The target is a cupin type-2 domain-containing protein.

Target sequence: MHTARVGTGTRRRAPVPNGPTAEVLVPAGAFEQVAVLHVELPPGAALPEHDHGASQIALIPVAGTVELGHDGKSRTLSAGSVAHIATGERVTLANPGTEPASLMVVASPPEFAGRLESWPEA

Starting nanobody, numbered sequentially along the chain: EVQLVESGGGLVQTGDSLRLSCAASGSISGIYSMAWFRQAPGKQRELVARVKTNGDTKYADFAKVRFTISRDTAKQTVYLQMSSLRPEDTAVYYCAVETYFNDYWGQGTQVTVSS

The predicted pose of the binder on its target:
């Protein structure tokens, strides 16, 4: 069994202006099948179109709202929603609102955590 | 459009060595690592080895002793030296270039190890 708390690890920032931040809660080395990350999007933050490498993703909003785009279409997601993103699917992620948004992200296989660990420290 | 071109695969015998190469056809921004994955029939794609731009490497357990990953920073090229090959190493080997926001994948090269 493994437990983790947001705010106890290293927080890193996507290398874009006003970039979202991430913290690895369950690292790739801890379990063979999954990694778990916390992502925070400041107001107005966005990621460009991106994939998740070899991983598929469960994206789970915890607070605030985000817009998740795929194939030119978008959806607004908030707490109580979940999005599954298949391996190879390219998406955009944004917080166009005025409040921070908070997400949990589960990646399987866990290798995607390595990309977030590559971002510079916040 | 950038393409990754793999080479060096083929049919070999147990105990042989192979060197796989993968080169990008154009410039890719934001590279933080390069990697090799493999996929055997009926199995999921799995990491073989990864090398970060800072030189750090990671290997799957099956690869730690027998395989070596390296890169040529000047050419956006990654290599996998495979030694002491076994029939269970038979798979399609894919190279990947990993960037801060996207991964790029080659089409794969077949490696077949006969007993």
């Amino acid at each position: 069994m493994h437990t983790a708390r947001v705010g106890t690890g290293t927080r890193r920032r996507a290398p874009v202006p006003n970039g979202p931040t991430a913290e690895v809660l369950v690292p790739a080395g801890a379990f063979e099948q999954v990694a778990v990350l916390h992502v925070e999007l400041p107001p107005g933050a966005a990621l460009p179109e991106h994939d998740h490498g070899a991983s598929q993703i469960a994206l789970i909003p915890v607070a605030g709202t985000v817009e998740l785009g795929h194939d030119g279409k978008s959806r607004t997601l908030s707490a109580g929603s979940v999005a599954h993103i298949a391996t190879g699917e390219r998406v955009t992620l944004a917080n166009p609102g005025t409040e921070p948004a908070s997400l949990m992200v589960v990646a399987s296989p866990p290798e995607f955590a390595g990309r977030l660990e590559s971002w510079p420290e916040a | 459009e950038v393409q990754l071109v793999e080479s060096g695969g083929g049919l070999v015998q147990t105990g042989d060595s192979l060197r796989l190469s993968c080169a990008a056809s154009g410039s890719i921004s934001g590279i933080y690592s390069m990697a090799w994955f493999r996929q055997a029939p009926g199995k999921q794609r799995e990491l073989v080895a990864r090398v970060k731009t800072n030189g750090d490497t990671k290997y799957a357990d099956f690869a730690k002793v027998r395989f070596t990953i390296s890169r040529d920073t000047a050419k956006q090229t990654v290599y996998l030296q495979m030694s002491s090959l076994r029939p269970e190493d038979t798979a399609v080997y894919y190279c990947a270039v990993e960037t801060y926001f996207n991964d790029y994948w080659g089409q794969g090269t077949q490696v077949t190890v006969s007993s």

Every structure and effect described here is a computed prediction, with no experimental confirmation.

Round 1 tries Y32H in CDR1, where the binder's Tyr32 rests against the target's helical Gly114, Arg115 and Ser118 and hydrogen-bonds to the Arg115 backbone. Introduce it and what you get is an improvement in predicted binding. His32 touches only Ser118, and the binder's Thr99 loses its backbone hydrogen bond to Arg115, so the contacts do not explain the gain. This variant becomes the template, the design that receives the next substitution.

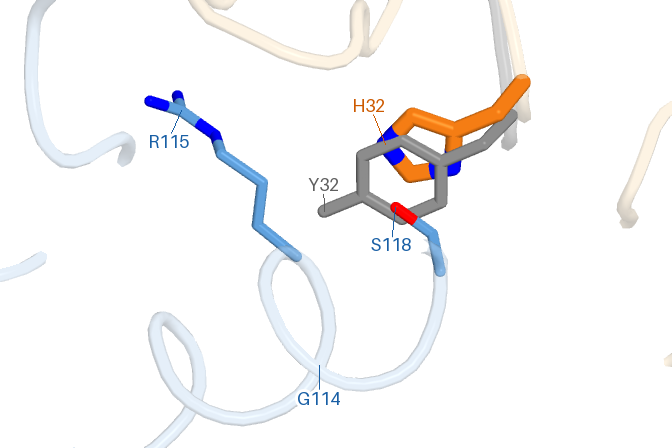
Y32H beside the target's Gly114, Arg115 and Ser118, with the old side chain gray, the new one orange and target residues blue. Only one of the repeated predictions is pictured each time, with dashes for its possible hydrogen bonds; only those that persist from model to model count as bonds in the text.

Round 2 makes N102S in CDR3. The binder's Asn102 lies against the target's Asp51, hydrogen-bonding to its backbone and to Arg90. Compared with the template, the variant is predicted to bind worse. It cannot be placed reliably; on this template, the shorter serine may give up too much contact.

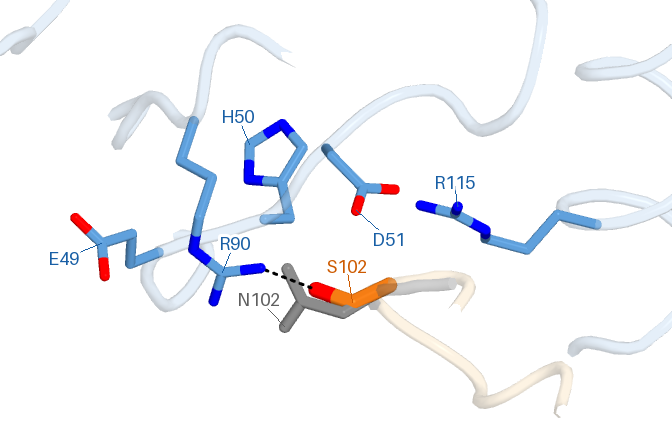
N102S with the target's Asp51 and Arg90.

Round 3 tests Y100I. The binder's Tyr100, in CDR3, sits against the target's Pro15, Ser118 and Trp119, and its backbone hydrogen-bonds to Trp119. Bottom line: poorer predicted binding. The binding mode is uncertain, but a branched aliphatic side chain probably cannot fill the space of tyrosine's flat ring.

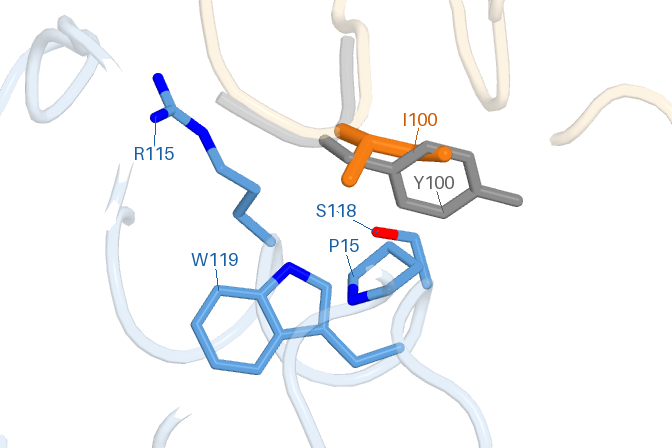
Y100I with the target's Pro15, Ser118 and Trp119.

Round 4 brings D103E. In CDR3, Asp103 forms a salt bridge with the target's Arg115, touches Gly53, and hydrogen-bonds through its backbone to Asp51, whose like charge is nearby. Lengthen it and you get essentially no shift in predicted binding. Glu103 keeps the backbone bond and the Gly53 contact, but both charge interactions disappear, perhaps offsetting each other. The binder's framework Phe37 and Leu47 also lose contact with the target's Glu111, and Phe37 with Ala54. The template keeps Asp103.

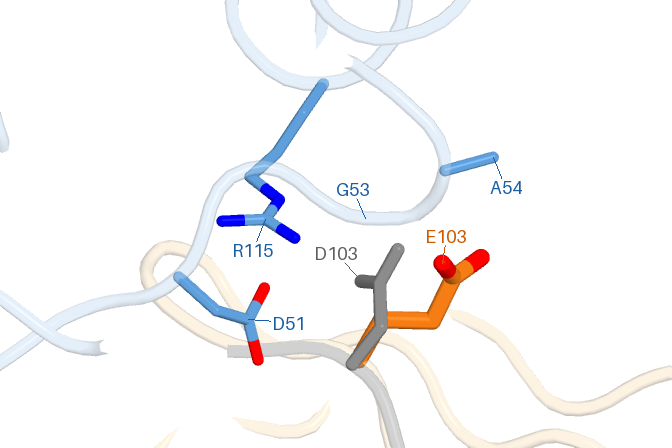
D103E with the target's Asp51, Gly53 and Arg115.

Round 5 pairs Y100S with F101V. Next to Tyr100 and its Pro15, Ser118 and Trp119 contacts, the binder's Phe101 nestles against the target's Ala14, Pro15, Val16 and Pro48, while its backbone hydrogen-bonds to Asp51 and Arg115. Against the template, the variant's modelled binding is judged far worse. No dependable arrangement emerges. Removing both rings probably strips away much of the nonpolar interface, though their effects cannot be separated.

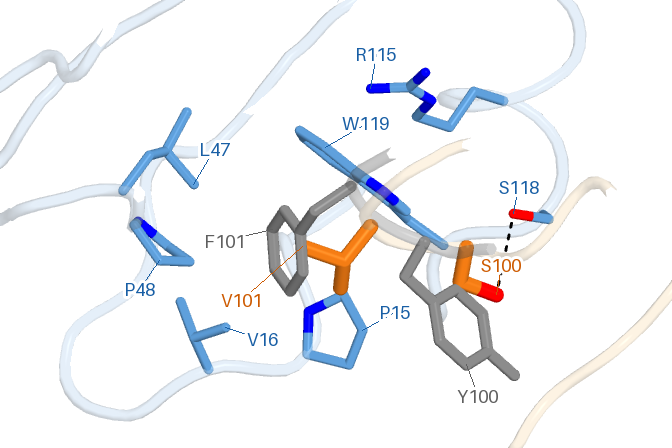
Y100S and F101V with the target's Pro15, Val16, Pro48 and Trp119.

Round 6 combines T99Q and N102W in CDR3, where Thr99 only grazes the target's Arg115 and Asn102 bonds to Asp51 and Arg90. The upshot is poorer predicted binding, with the nanobody's placement in doubt. Tryptophan may be too bulky for this polar site, but Gln99 could also be responsible.

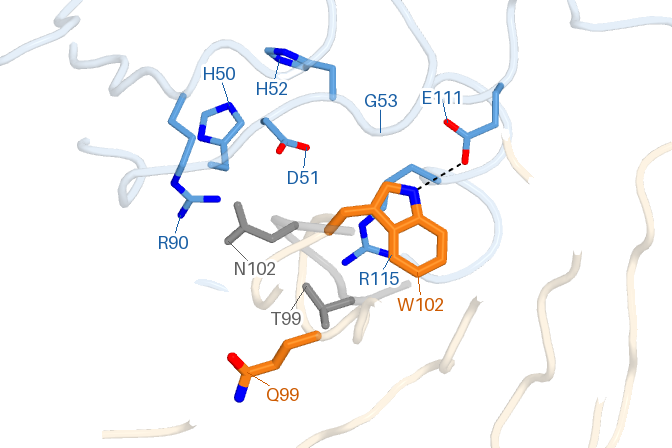
T99Q and N102W with the target's Asp51, Arg90 and Arg115.

Round 7 applies N102A to the same partner of Asp51 and Arg90. Introduce it and you get a steep decline in predicted binding. The complex is not confidently modelled. Alanine has no side-chain hydrogen-bonding group, which suggests that the position needs one.

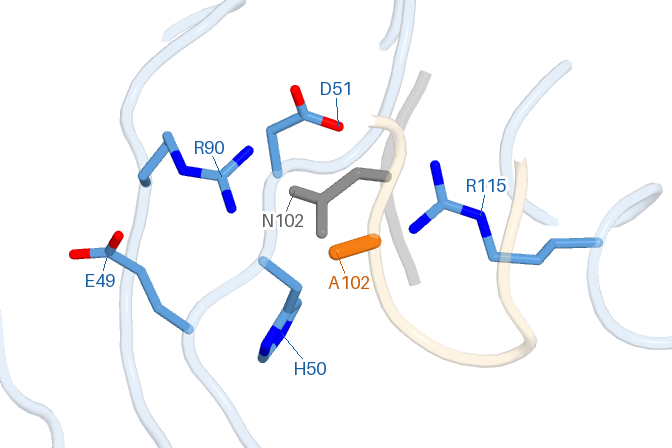
N102A with the target's Asp51 and Arg90.

Round 8 makes S33G in CDR1, where Ser33 has no consistent contact with the target. Set against the template, the variant is predicted to bind better. Gly33 makes no steady contact either, so the benefit may be indirect, perhaps from glycine's greater backbone freedom. It joins His32 in the template.

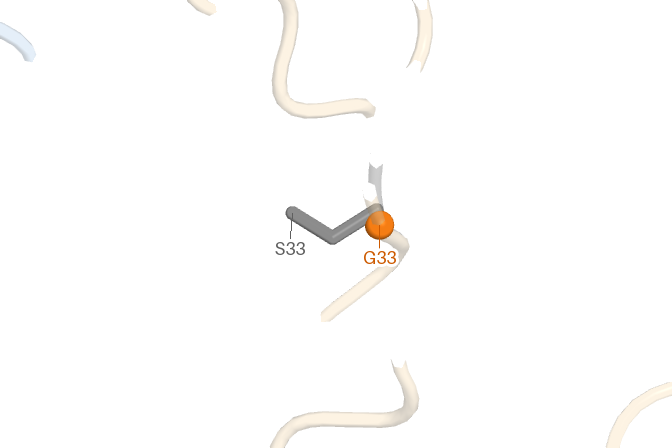
S33G, with no target residue close enough to be drawn.

Round 9 tests F101G. The binder's Phe101 now touches the target's Trp119 as well as Ala14, Pro15, Val16 and Pro48. Bottom line: much poorer predicted binding, and no trustworthy placement. Glycine probably leaves this nonpolar patch uncovered and may loosen the backbone that bonds to Asp51 and Arg115.

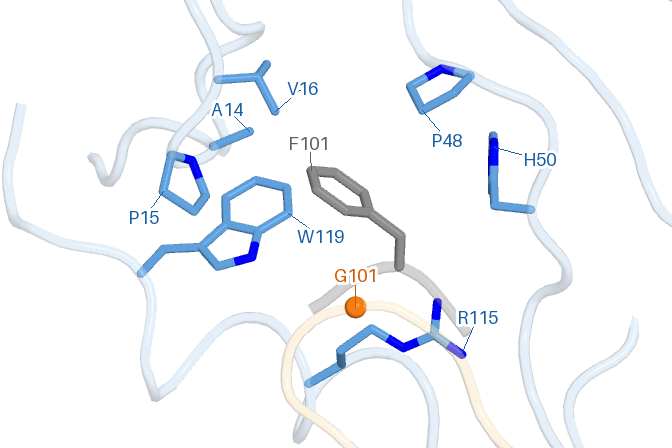
F101G with the target's Ala14, Pro15, Val16, Pro48 and Trp119.

Round 10 couples Y100F with F101R, altering both rings that meet the target's Pro15 and Trp119. Make both substitutions and computed binding drops sharply. The binding mode is unresolved. A charged arginine seems ill suited to the nonpolar patch, but this pair alone cannot show which substitution does the damage.

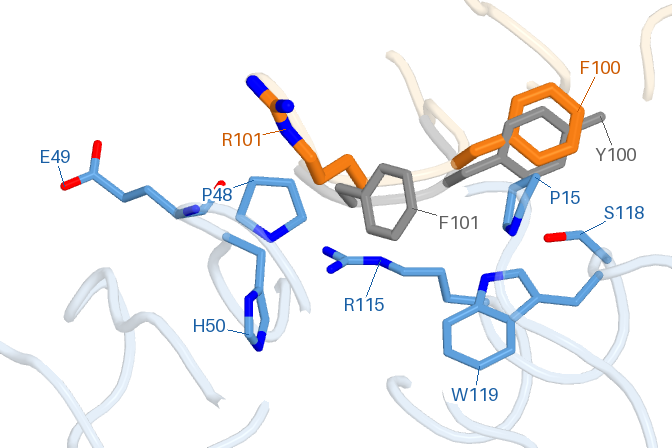
Y100F and F101R with the target's Pro15, Pro48 and Trp119.

Round 11 takes Y100F alone, removing just the hydroxyl from the ring that lies against the target's Pro15, Ser118 and Trp119. Its predicted binding is judged far worse than the template's, again without a reliable structure. The hydroxyl appears to matter, although the contacts do not show why: Tyr100's hydrogen bond uses its backbone. This substitution could account for the previous round's loss by itself.

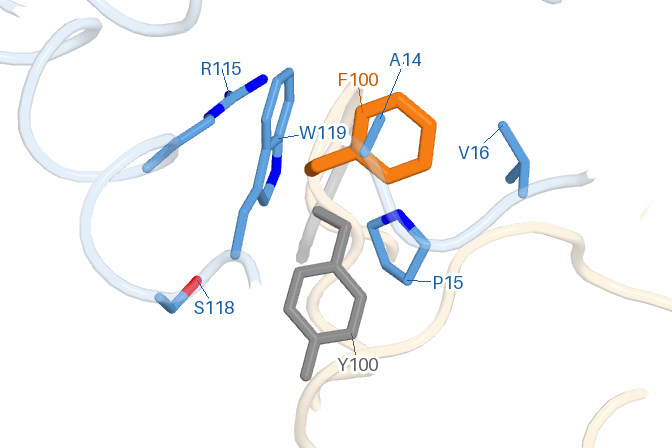
Y100F with the target's Pro15, Ser118 and Trp119.

Round 12 tries R50H in CDR2, where the binder's Arg50 only brushes the target's Glu111. The verdict is much poorer predicted binding, with no well-defined complex. So light a contact hardly explains this; arginine may offer longer-range attraction to the glutamate or support the binder's own loops.

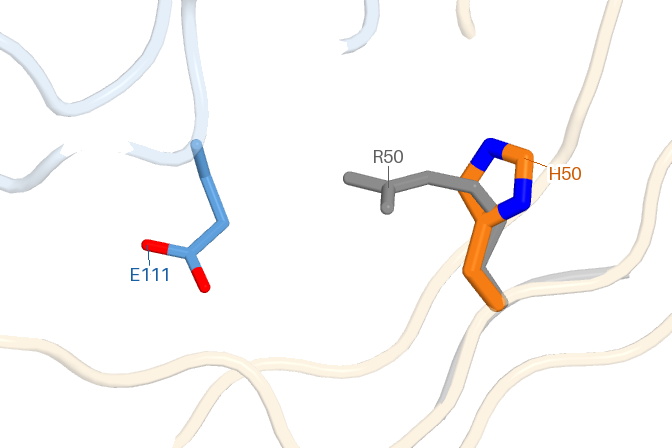
R50H, laid onto the template's pose, with the target's Glu111.

Round 13 makes H32Y, restoring the original residue where His32 touches only the target's Ser118. Introduce it and predicted binding improves. Tyr32 regains Gly114, Arg115 and the hydrogen bond to the Arg115 backbone. The binder's Thr99 bonds to Arg115 again, while Phe101 loses Trp119. Since round 1 favored histidine, the preference seems to depend on the neighboring residue, now glycine. The template carries Tyr32 and Gly33 forward.

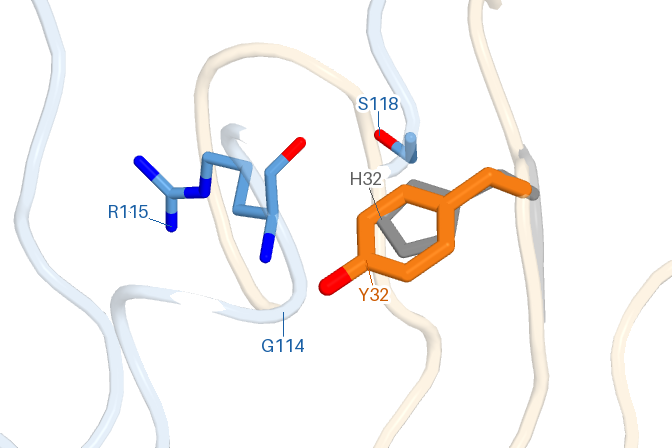
H32Y with the target's Gly114, Arg115 and Ser118.

Round 14 tests Y100W, enlarging the ring that contacts the target's Pro15, Ser118 and Trp119. Compared with the template, the variant is expected to bind far worse. Trp100 retains Pro15, Trp119 and the backbone hydrogen bond but loses Ser118. Like phenylalanine it lacks the hydroxyl, so aromatic character alone seems insufficient.

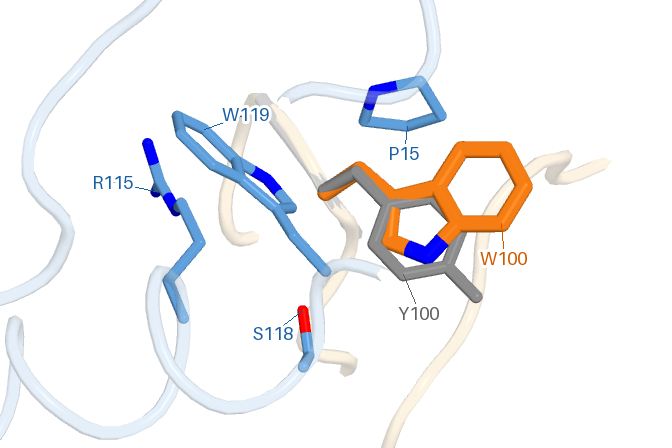
Y100W with the target's Pro15, Ser118 and Trp119.

Round 15 revisits N102S on the present template, where Asn102 still engages the target's Asp51 and Arg90. Bottom line: predicted binding is about the same. Ser102 lets go of Asp51 but hydrogen-bonds to Arg90, which may be enough now that Tyr32 and Gly33 are in place, unlike in round 2. The template is unchanged.

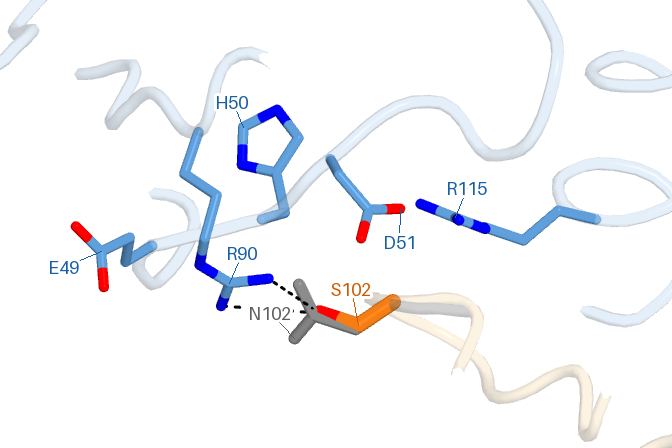
N102S with the target's Asp51 and Arg90.

Round 16 pairs E98Q with N102S. The binder's Glu98, in CDR3, has no lasting target contact, while Asn102 bonds to Asp51 and Arg90. Introduce both and you get better predicted binding. Ser102 again keeps only Arg90, and Gln98 makes no steady contact. Because N102S alone was neutral, the gain points to E98Q, at least alongside serine, perhaps through removal of a negative charge. Both substitutions enter the template.

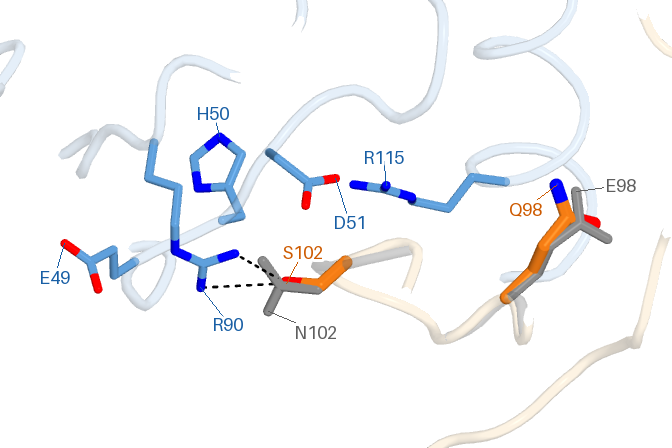
E98Q and N102S, with the target's Asp51 and Arg90.

Round 17 tries Y100W on this new template, where Tyr100 still meets the target's Pro15, Ser118 and Trp119. The variant's computed binding is judged far worse. Trp100 again loses Ser118, and the nanobody shifts. Its Ser29 reaches the target's Pro48 and its Phe101 reaches Pro20 and His50, but Tyr32 comes away from Arg115 and Ser118. The new contacts apparently cannot replace that hold on the helix.

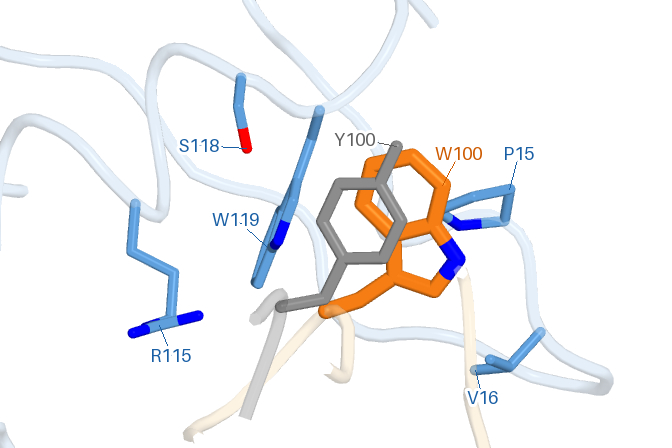
Y100W with the target's Pro15, Arg115, Ser118 and Trp119.

Round 18 combines I31V with Y100W. The binder's Ile31, in CDR1, has no regular target contact, and Tyr100 has its usual partners. The result is much poorer predicted binding. Val31 gains no steady contact and Trp100 once more misses Ser118. The binder's Phe101 also loses the target's Pro15, and its Trp105 loses Gly53. Tryptophan is the likely cause, given its showing alone.

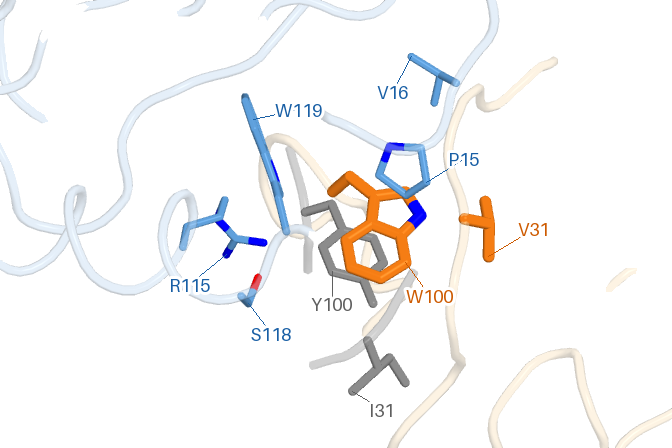
I31V and Y100W, with the target's Pro15, Ser118 and Trp119.

The best design is the template from round 16, carrying S33G, E98Q and N102S. It has a confidently modelled interface and is predicted to bind far better than the starting nanobody.

Final sequence: EVQLVESGGGLVQTGDSLRLSCAASGSISGIYGMAWFRQAPGKQRELVARVKTNGDTKYADFAKVRFTISRDTAKQTVYLQMSSLRPEDTAVYYCAVQTYFSDYWGQGTQVTVSS

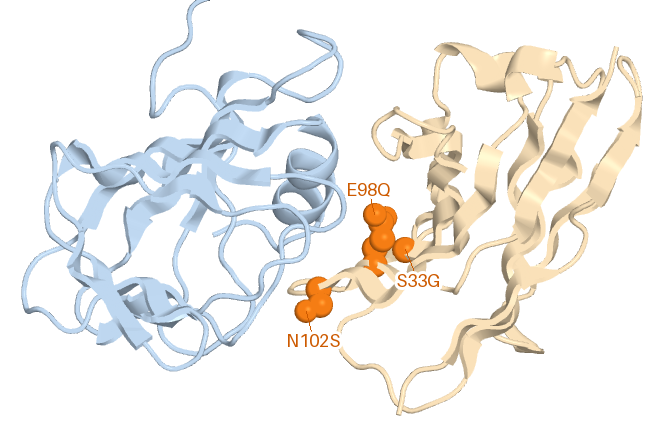
The final complex, with the target pale blue, the binder pale orange and side chains that differ from the start as orange spheres.

Against this target, the predictions favor an interface centered on CDR3. They call for tyrosine specifically at binder position 100, against the target's Pro15, Ser118 and Trp119, and for phenylalanine at 101, covering Ala14, Pro15, Val16 and Pro48. Position 102 suits a small hydrogen-bonding side chain facing Arg90, while 103 accepts either acid, with aspartate pairing with Arg115. The backbone of this loop also bonds to the target's Asp51, Arg115 and Trp119.

Around that core, the predictions favor Tyr32 against the target's helix when Gly33 is beside it, and neutral Gln98 alongside Ser102. The binder's framework Phe37, Leu47 and Trp105 complete the contact with the target's Gly53, Ala54 and Glu111. They disfavor replacing Tyr100, even with another aromatic residue, removing the Phe101 ring, putting alanine at 102, or exchanging the binder's Arg50 for histidine. Preferences at 32 and 102 change with the surrounding sequence, so those positions are worth retesting whenever the template changes.